# Fitting a minibinder to a STAS/SEC14 domain

The binder covers a surface made of two helices and neighbouring loops on a STAS/SEC14 domain-containing protein from *Thalassomonas*. This surface mixes aromatic and aliphatic side chains with exposed backbone and several acidic groups. The binder is an 88-residue miniprotein.

Target sequence: MKEMKKHGVVTLNWQANLLVLRAYGPFNEEGIEAIFHEAQQSVINRQLQSWNRLEILDDETLGSPAVLNRVKDLYTWFENNGCEHTALVVSNCVQIYVAEELLKSKAKIFRDLDAAKKWLSEQP

Starting binder: MTLDEYEEKLKKILKSEEVDKELFKKLLEKLIKYIKENEDKEYELAKVLYHVFFKDSDDDDDYIVSVTSSNILRIRFDDGSVVEVPLN

All structures and outcomes here come from computation, not from an assay.

The binder's helix 3 lies against target Cys93, Tyr97, Val98, Glu101 and Leu102, with its Phe54 reaching target Leu62, Pro65 and Leu68. A loop leads on to binder strand 1, which meets target Pro26 and forms a backbone hydrogen bond with target Gly63. Each mutant is made from, and compared with, the best design so far. Residues belong to the binder unless marked as the target's.

## Helix 3 and its surroundings

The substitution p.Tyr43Asp seems to help predicted binding. Tyr43, in helix 3, rests against target Tyr97, whereas the short aspartate only grazes it. Loop residue Asp61 also gains contact with target Pro65. These contacts do not readily explain the gain, but the aromatic pairing appears dispensable. This mutant becomes the best design so far.

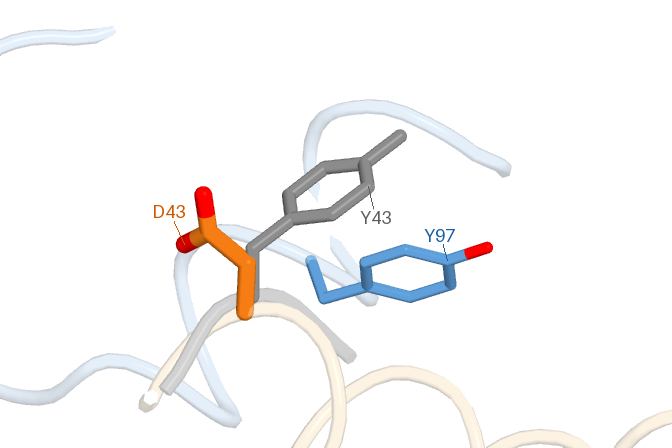
The p.Tyr43Asp site beside target Tyr97, with the old side chain gray, the new one orange and target residues blue. Only one of the repeated predictions is pictured each time, with dashes for its possible hydrogen bonds; only those that persist from model to model count as bonds in the text.

Against that design, the p.Val48Ile mutant ties on predicted affinity. Neither side chain at this helix 3 position makes steady contact with the target, so the extra carbon presumably adds nothing to the interface. Asp61 loses target Pro65 and Ile64 loses target Asn28, without evident cost. Val48 stays.

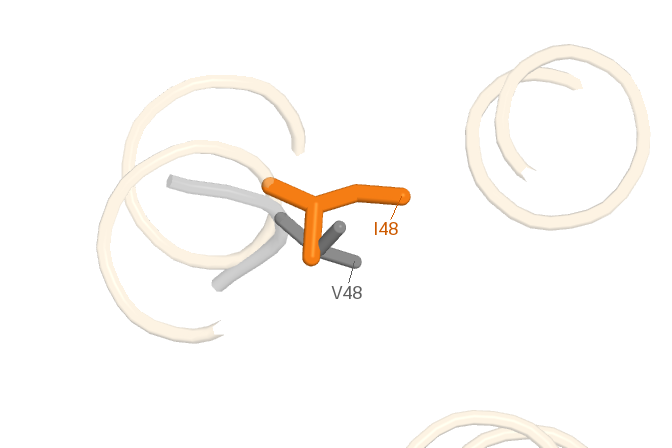
The p.Val48Ile site, with no target residue near enough to draw.

With p.Tyr50Phe, the modelled complex holds about as well as before. Phenylalanine keeps this helix 3 position's contacts with target Tyr97, Val98 and Glu101 and adds target Leu102. The hydroxyl therefore seems unnecessary on this largely hydrophobic patch. With no gain, Tyr50 is retained.

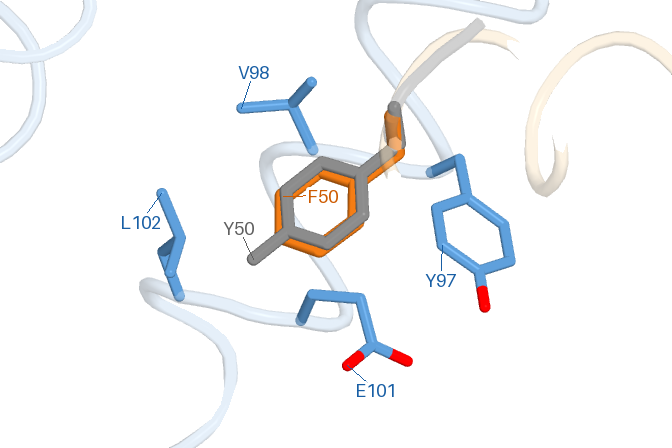
The p.Tyr50Phe site with target Tyr97, Val98, Glu101 and Leu102.

Evaluating p.Glu42Arg, p.Tyr50Phe and p.Ser66Asn together suggests far poorer predicted binding. In helix 3, Arg42 loses the glutamate's contact with target Cys93, while Phe50 keeps the tyrosine's partners. In strand 1, Asn66 still touches target Pro26 and now hydrogen-bonds to target Glu60. Since p.Tyr50Phe alone is neutral, suspicion falls on the charge reversal, the asparagine or the combination. The mutant is discarded.

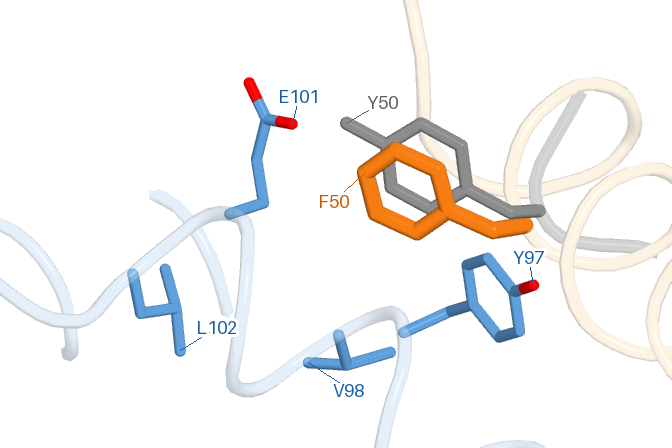
The p.Tyr50Phe site in this triple mutant, with target Tyr97, Val98, Glu101 and Leu102.

The set p.Glu37Lys, p.Ala46Gly and p.Ser69Glu seems not to matter for predicted binding. Position 37, in helix 2, stays off the interface. Gly46, in helix 3, weakens the alanine's packing against target Cys93 and Tyr97, and loop residue Glu69 brings a like charge near target Asp59. A new salt bridge from Glu42 to target Arg111 and contact between Leu45 and target Cys93 may compensate. Nothing is carried forward.

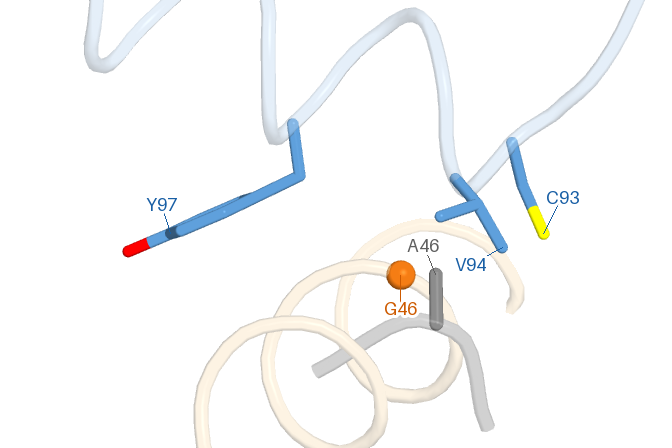
The p.Ala46Gly site with target Cys93, Val94 and Tyr97.

## Strand 1 and the loop from helix 3

Against the best design so far, the mutant with p.Lys47Leu, p.Tyr63Ser and p.Ser66Asn loses heavily on predicted affinity. It cannot be placed reliably on the target, so its contacts are unknown. Beforehand, Lys47 in helix 3 touches target Tyr97, Tyr63 covers target Pro65, and Ser66 meets target Pro26 and Glu60. Asn66 has now appeared in two large losses, though never alone. The set is dropped.

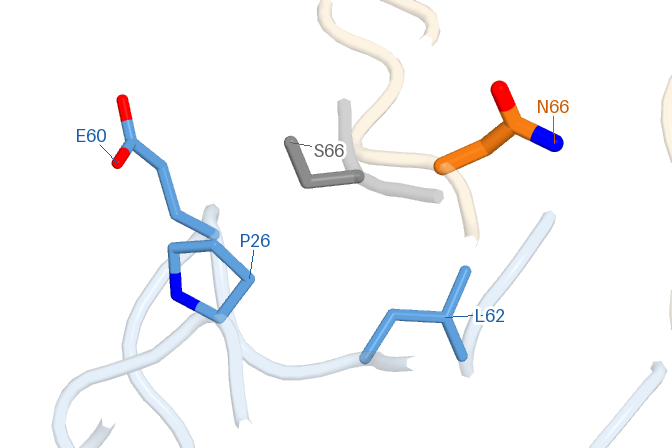
The p.Ser66Asn site, laid onto the earlier design's pose, with target Pro26, Glu60 and Leu62.

With p.Glu42Asp, p.Phe54Leu and p.Asp61Ile, the complex is predicted to stay about as strong. The shorter Asp42 only brushes target Cys93. Leu54 keeps target Leu62 and Leu68, adds target Ser64, and gives up target Pro65 and Val98. Ile61 keeps the aspartate's contact with target Pro65, although Tyr63 loses its own. An aliphatic residue can apparently serve at position 54, at least in this company. The set is not adopted.

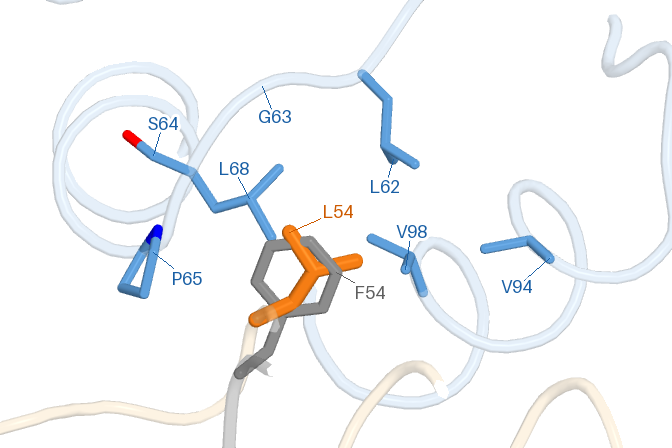
The p.Phe54Leu site with target residues including Leu62, Ser64, Pro65, Leu68 and Val98.

Modelling p.Asp59Pro suggests essentially unchanged binding. In the loop, Asp59 rests against target Ala66, whereas proline makes only glancing contact, and Asp61 slips off target Pro65. These contacts appear to contribute little at this stage. Asp59 remains.

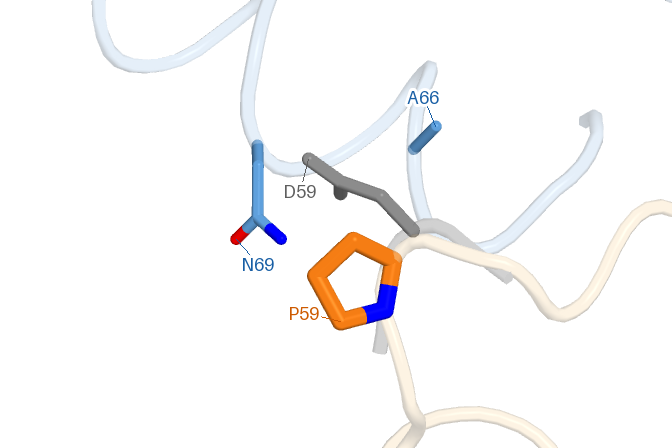
The p.Asp59Pro site with target Ala66 and Asn69.

The substitution p.Asp61Asn seems to make little difference to predicted binding. The neutral amide sits more loosely against target Pro65 than the aspartate does, while Phe54 gains target Ser64. The negative charge seems unimportant in this arrangement of the loop. Asp61 is kept.

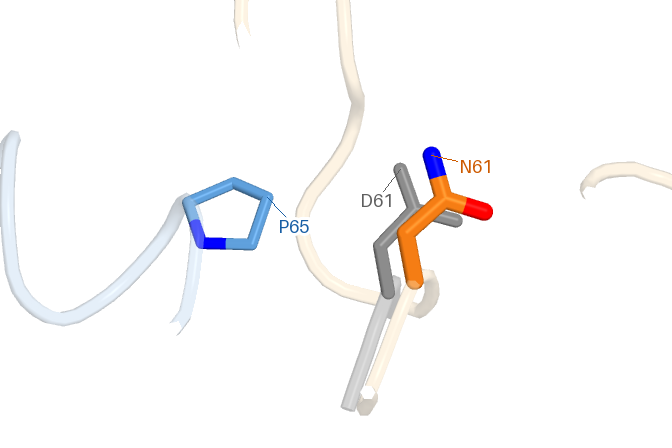
The p.Asp61Asn site beside target Pro65.

The p.Val65Ala mutant falls far behind the best design so far in predicted affinity. No dependable binding pose emerges. Val65, in strand 1, lies against target Leu62 and makes the backbone hydrogen bond to target Gly63. Alanine has the same backbone groups, so the loss probably traces to the side chain: valine offers more hydrophobic surface and favors a strand conformation. Val65 stays.

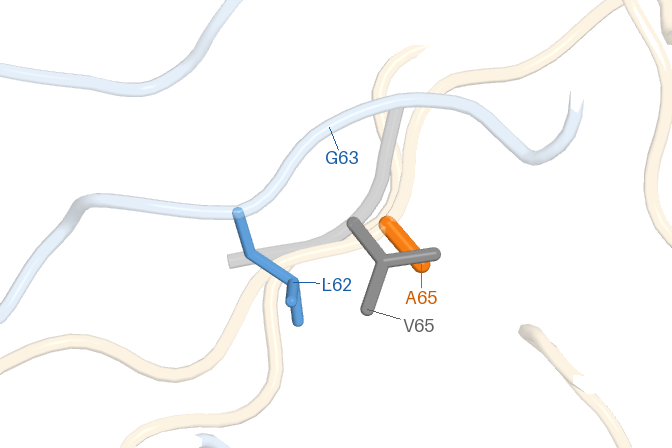
The p.Val65Ala site, laid onto the earlier design's pose, with target Leu62 and Gly63.

## Helix, loop and strand together

Owing to p.Tyr50His, p.Phe53Met and p.Val67Leu in combination, the predicted complex weakens sharply. Its arrangement becomes uncertain. Beforehand, Tyr50 covers target Tyr97, Val98 and Glu101, Phe53 in helix 3 grazes target Pro65, and Val67 in strand 1 meets target Val94. A smaller, more polar ring may suit the hydrophobic patch poorly, but the other substitutions could equally disturb packing. All are rejected.

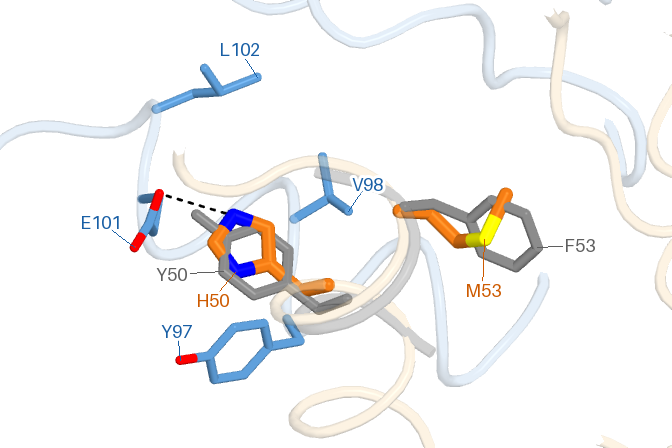
The p.Tyr50His and p.Phe53Met sites with target Tyr97, Val98, Glu101 and Leu102.

Modelling the loop substitutions p.Asp58Pro, p.Asp60Asn and p.Leu87Met suggests better binding. Pro58, like the aspartate, only skims target Pro65. Positions 60 and 87 previously lack steady contacts; now Asn60 forms a backbone hydrogen bond with target Ala66, and Met87 brushes target Cys93 and Val94. Asp61 moves from target Pro65 to target Asn28 and hydrogen-bonds to the backbone of target Glu29.

A stiffer, less acidic loop may settle more easily into this arrangement, although no single substitution can be credited. This mutant becomes the best design so far.

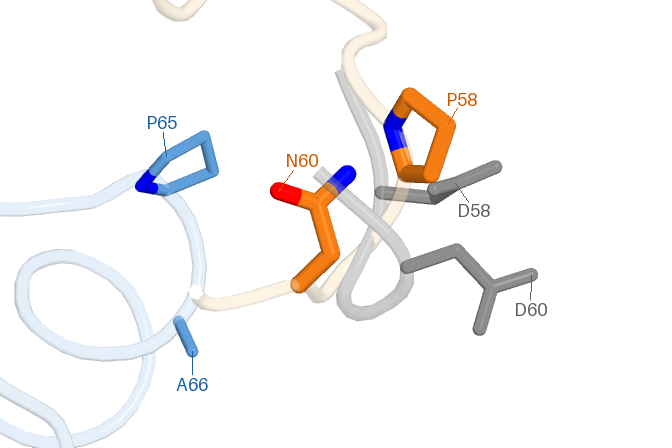
The p.Asp60Asn and p.Asp58Pro sites with target Pro65 and Ala66.

The set p.Ala46Gly, p.Phe53Leu and p.Asp61Ser seems to hurt predicted binding. Gly46 loosens contact with target Cys93 and Tyr97, and Leu53 touches target Pro65 as lightly as phenylalanine does. Ser61 lies against target Pro65, giving up the aspartate's hydrogen bonds to target Glu29 and Ser64. The Asn60 backbone bond also disappears, as do the contacts of Phe54 and Val65 with target Leu62. Disruption of the loop's network is a plausible cause, and the set is dropped.

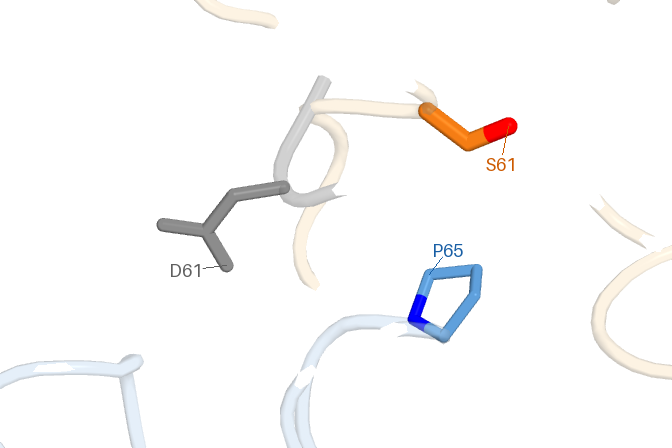
The p.Asp61Ser site beside target Pro65, with the old binder laid onto the new pose.

Against the best design so far, the mutant with p.Phe54Arg, p.Tyr63Lys and p.Ile64Val loses by a wide margin on predicted affinity. It finds no credible position on the target. Charged side chains replace the rings that cover target Leu62, Pro65 and Leu68, probably a poor match for those nonpolar residues. Valine also shortens the strand 1 side chain that meets target Pro26, Asn28 and Gly63. None is retained.

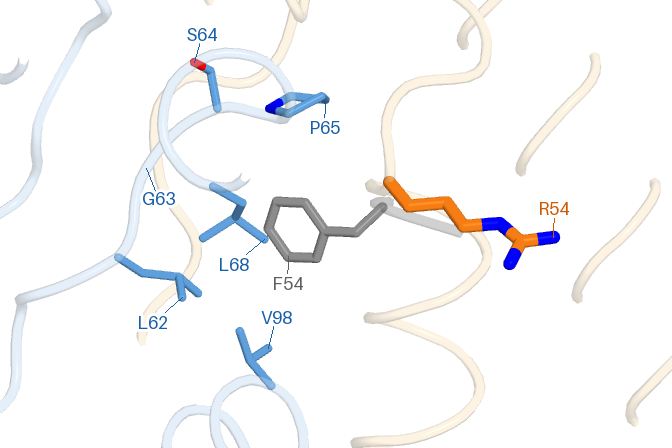
The p.Phe54Arg site, laid onto the earlier design's pose, with target residues including Leu62, Pro65, Leu68 and Val98.

With p.Asp43Phe, p.Tyr50His and p.Tyr63Val, the predicted complex is much weaker. Its geometry is too uncertain to assign contacts. The mutant restores a ring at position 43, near target Tyr97, while shrinking the side chains that cover target Tyr97 and Glu101 (position 50) and target Pro65 (position 63). Histidine at 50 again accompanies a large loss, without being isolated as its cause. The mutant is set aside.

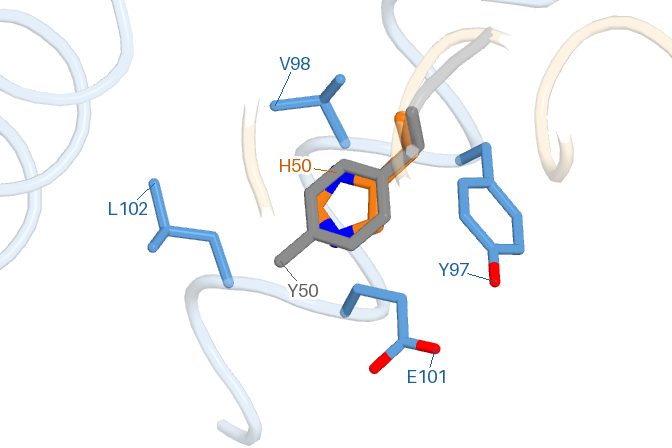
The p.Tyr50His site with target Tyr97, Val98, Glu101 and Leu102.

Modelling p.Phe53Tyr, p.Asp61Tyr and p.Arg76Glu suggests far poorer binding. No reliable complex is obtained. Tyrosine cannot easily reproduce the compact hydrogen bonding of Asp61 to target Glu29 and Ser64. However, Phe53 only grazes the target and Arg76, in strand 2, has no steady contact, so effects on the binder's own fold are also possible. The set is discarded.

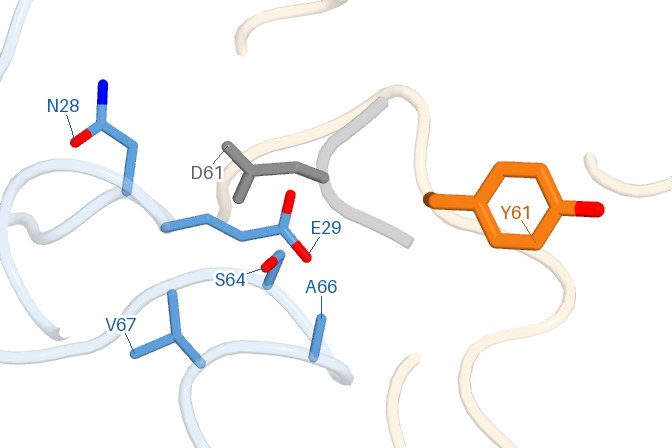
The p.Asp61Tyr site with target Asn28, Glu29, Ser64, Ala66 and Val67.

On its own, p.Ala46Gly seems not to matter for predicted binding. Contact with target Cys93 and Tyr97 fades, but Leu45, Leu49 and Tyr50 pick up target Cys93, Val94 and Val98, respectively, perhaps making up for the missing methyl group. The earlier loss with p.Ala46Gly, p.Phe53Leu and p.Asp61Ser thus probably involves the latter two. Ala46 stays.

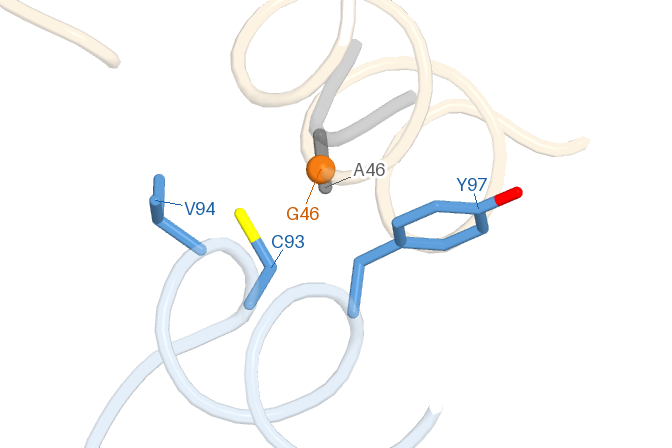
The single p.Ala46Gly substitution with target Cys93, Val94 and Tyr97.

The mutant with p.Tyr50Glu, p.Phe53Arg and p.Arg76Met trails the best design so far badly in predicted affinity. It has no trustworthy pose. Glu50 replaces a ring that rests against target Tyr97 and Glu101, and could repel the latter. Arg53 adds charge near target Pro65, while Met76 alters a position outside the interface. Their shares of the loss cannot be separated, and none is kept.

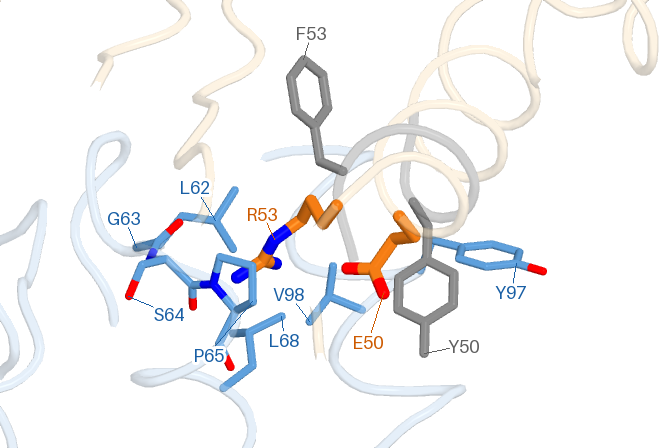
The p.Tyr50Glu and p.Phe53Arg sites, laid onto the earlier design's pose, with target residues including Pro65, Leu68, Tyr97 and Val98.

## The complete interface

The best design overall carries p.Tyr43Asp, p.Asp58Pro, p.Asp60Asn and p.Leu87Met. It is predicted to bind far better than the starting design, with a confidently modelled interface.

Final binder: MTLDEYEEKLKKILKSEEVDKELFKKLLEKLIKYIKENEDKEDELAKVLYHVFFKDSPDNDDYIVSVTSSNILRIRFDDGSVVEVPMN

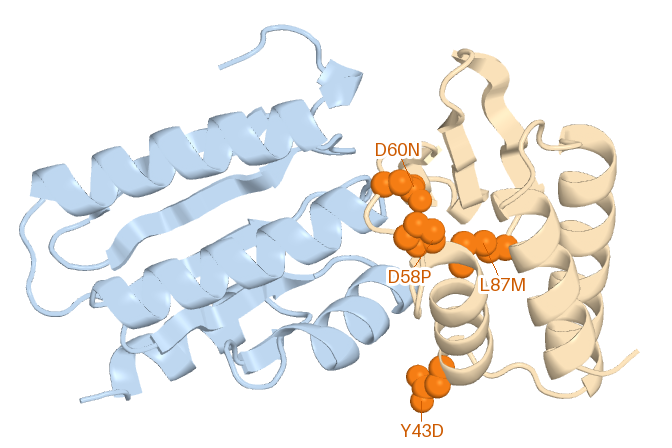
The final complex, with the target pale blue, the binder pale orange and side chains that differ from the start as orange spheres.

The predictions favor a hydrophobic centre with a hydrogen-bonded loop beside it. The clearest requirement is at position 65, where valine, lying against target Leu62 and pairing with the backbone of target Gly63, is much preferred to alanine. Position 50 takes tyrosine or phenylalanine against target Tyr97. Position 54 takes phenylalanine, or apparently leucine, against target Leu62 and Leu68. Small side chains suffice at 46, and aspartate is preferred to tyrosine at 43.

In the loop, the predictions favor Pro58 and Asn60, introduced together with Met87. In that setting, Asp61 hydrogen-bonds to target Glu29 and Ser64 and seems worth preserving, despite the like charge of that glutamate.

The remaining cautions rest on combined substitutions and are less certain. The predictions favor keeping Phe53 and Tyr63 near target Pro65, and avoiding histidine or glutamate at 50, arginine at 42 or 54, and asparagine at 66.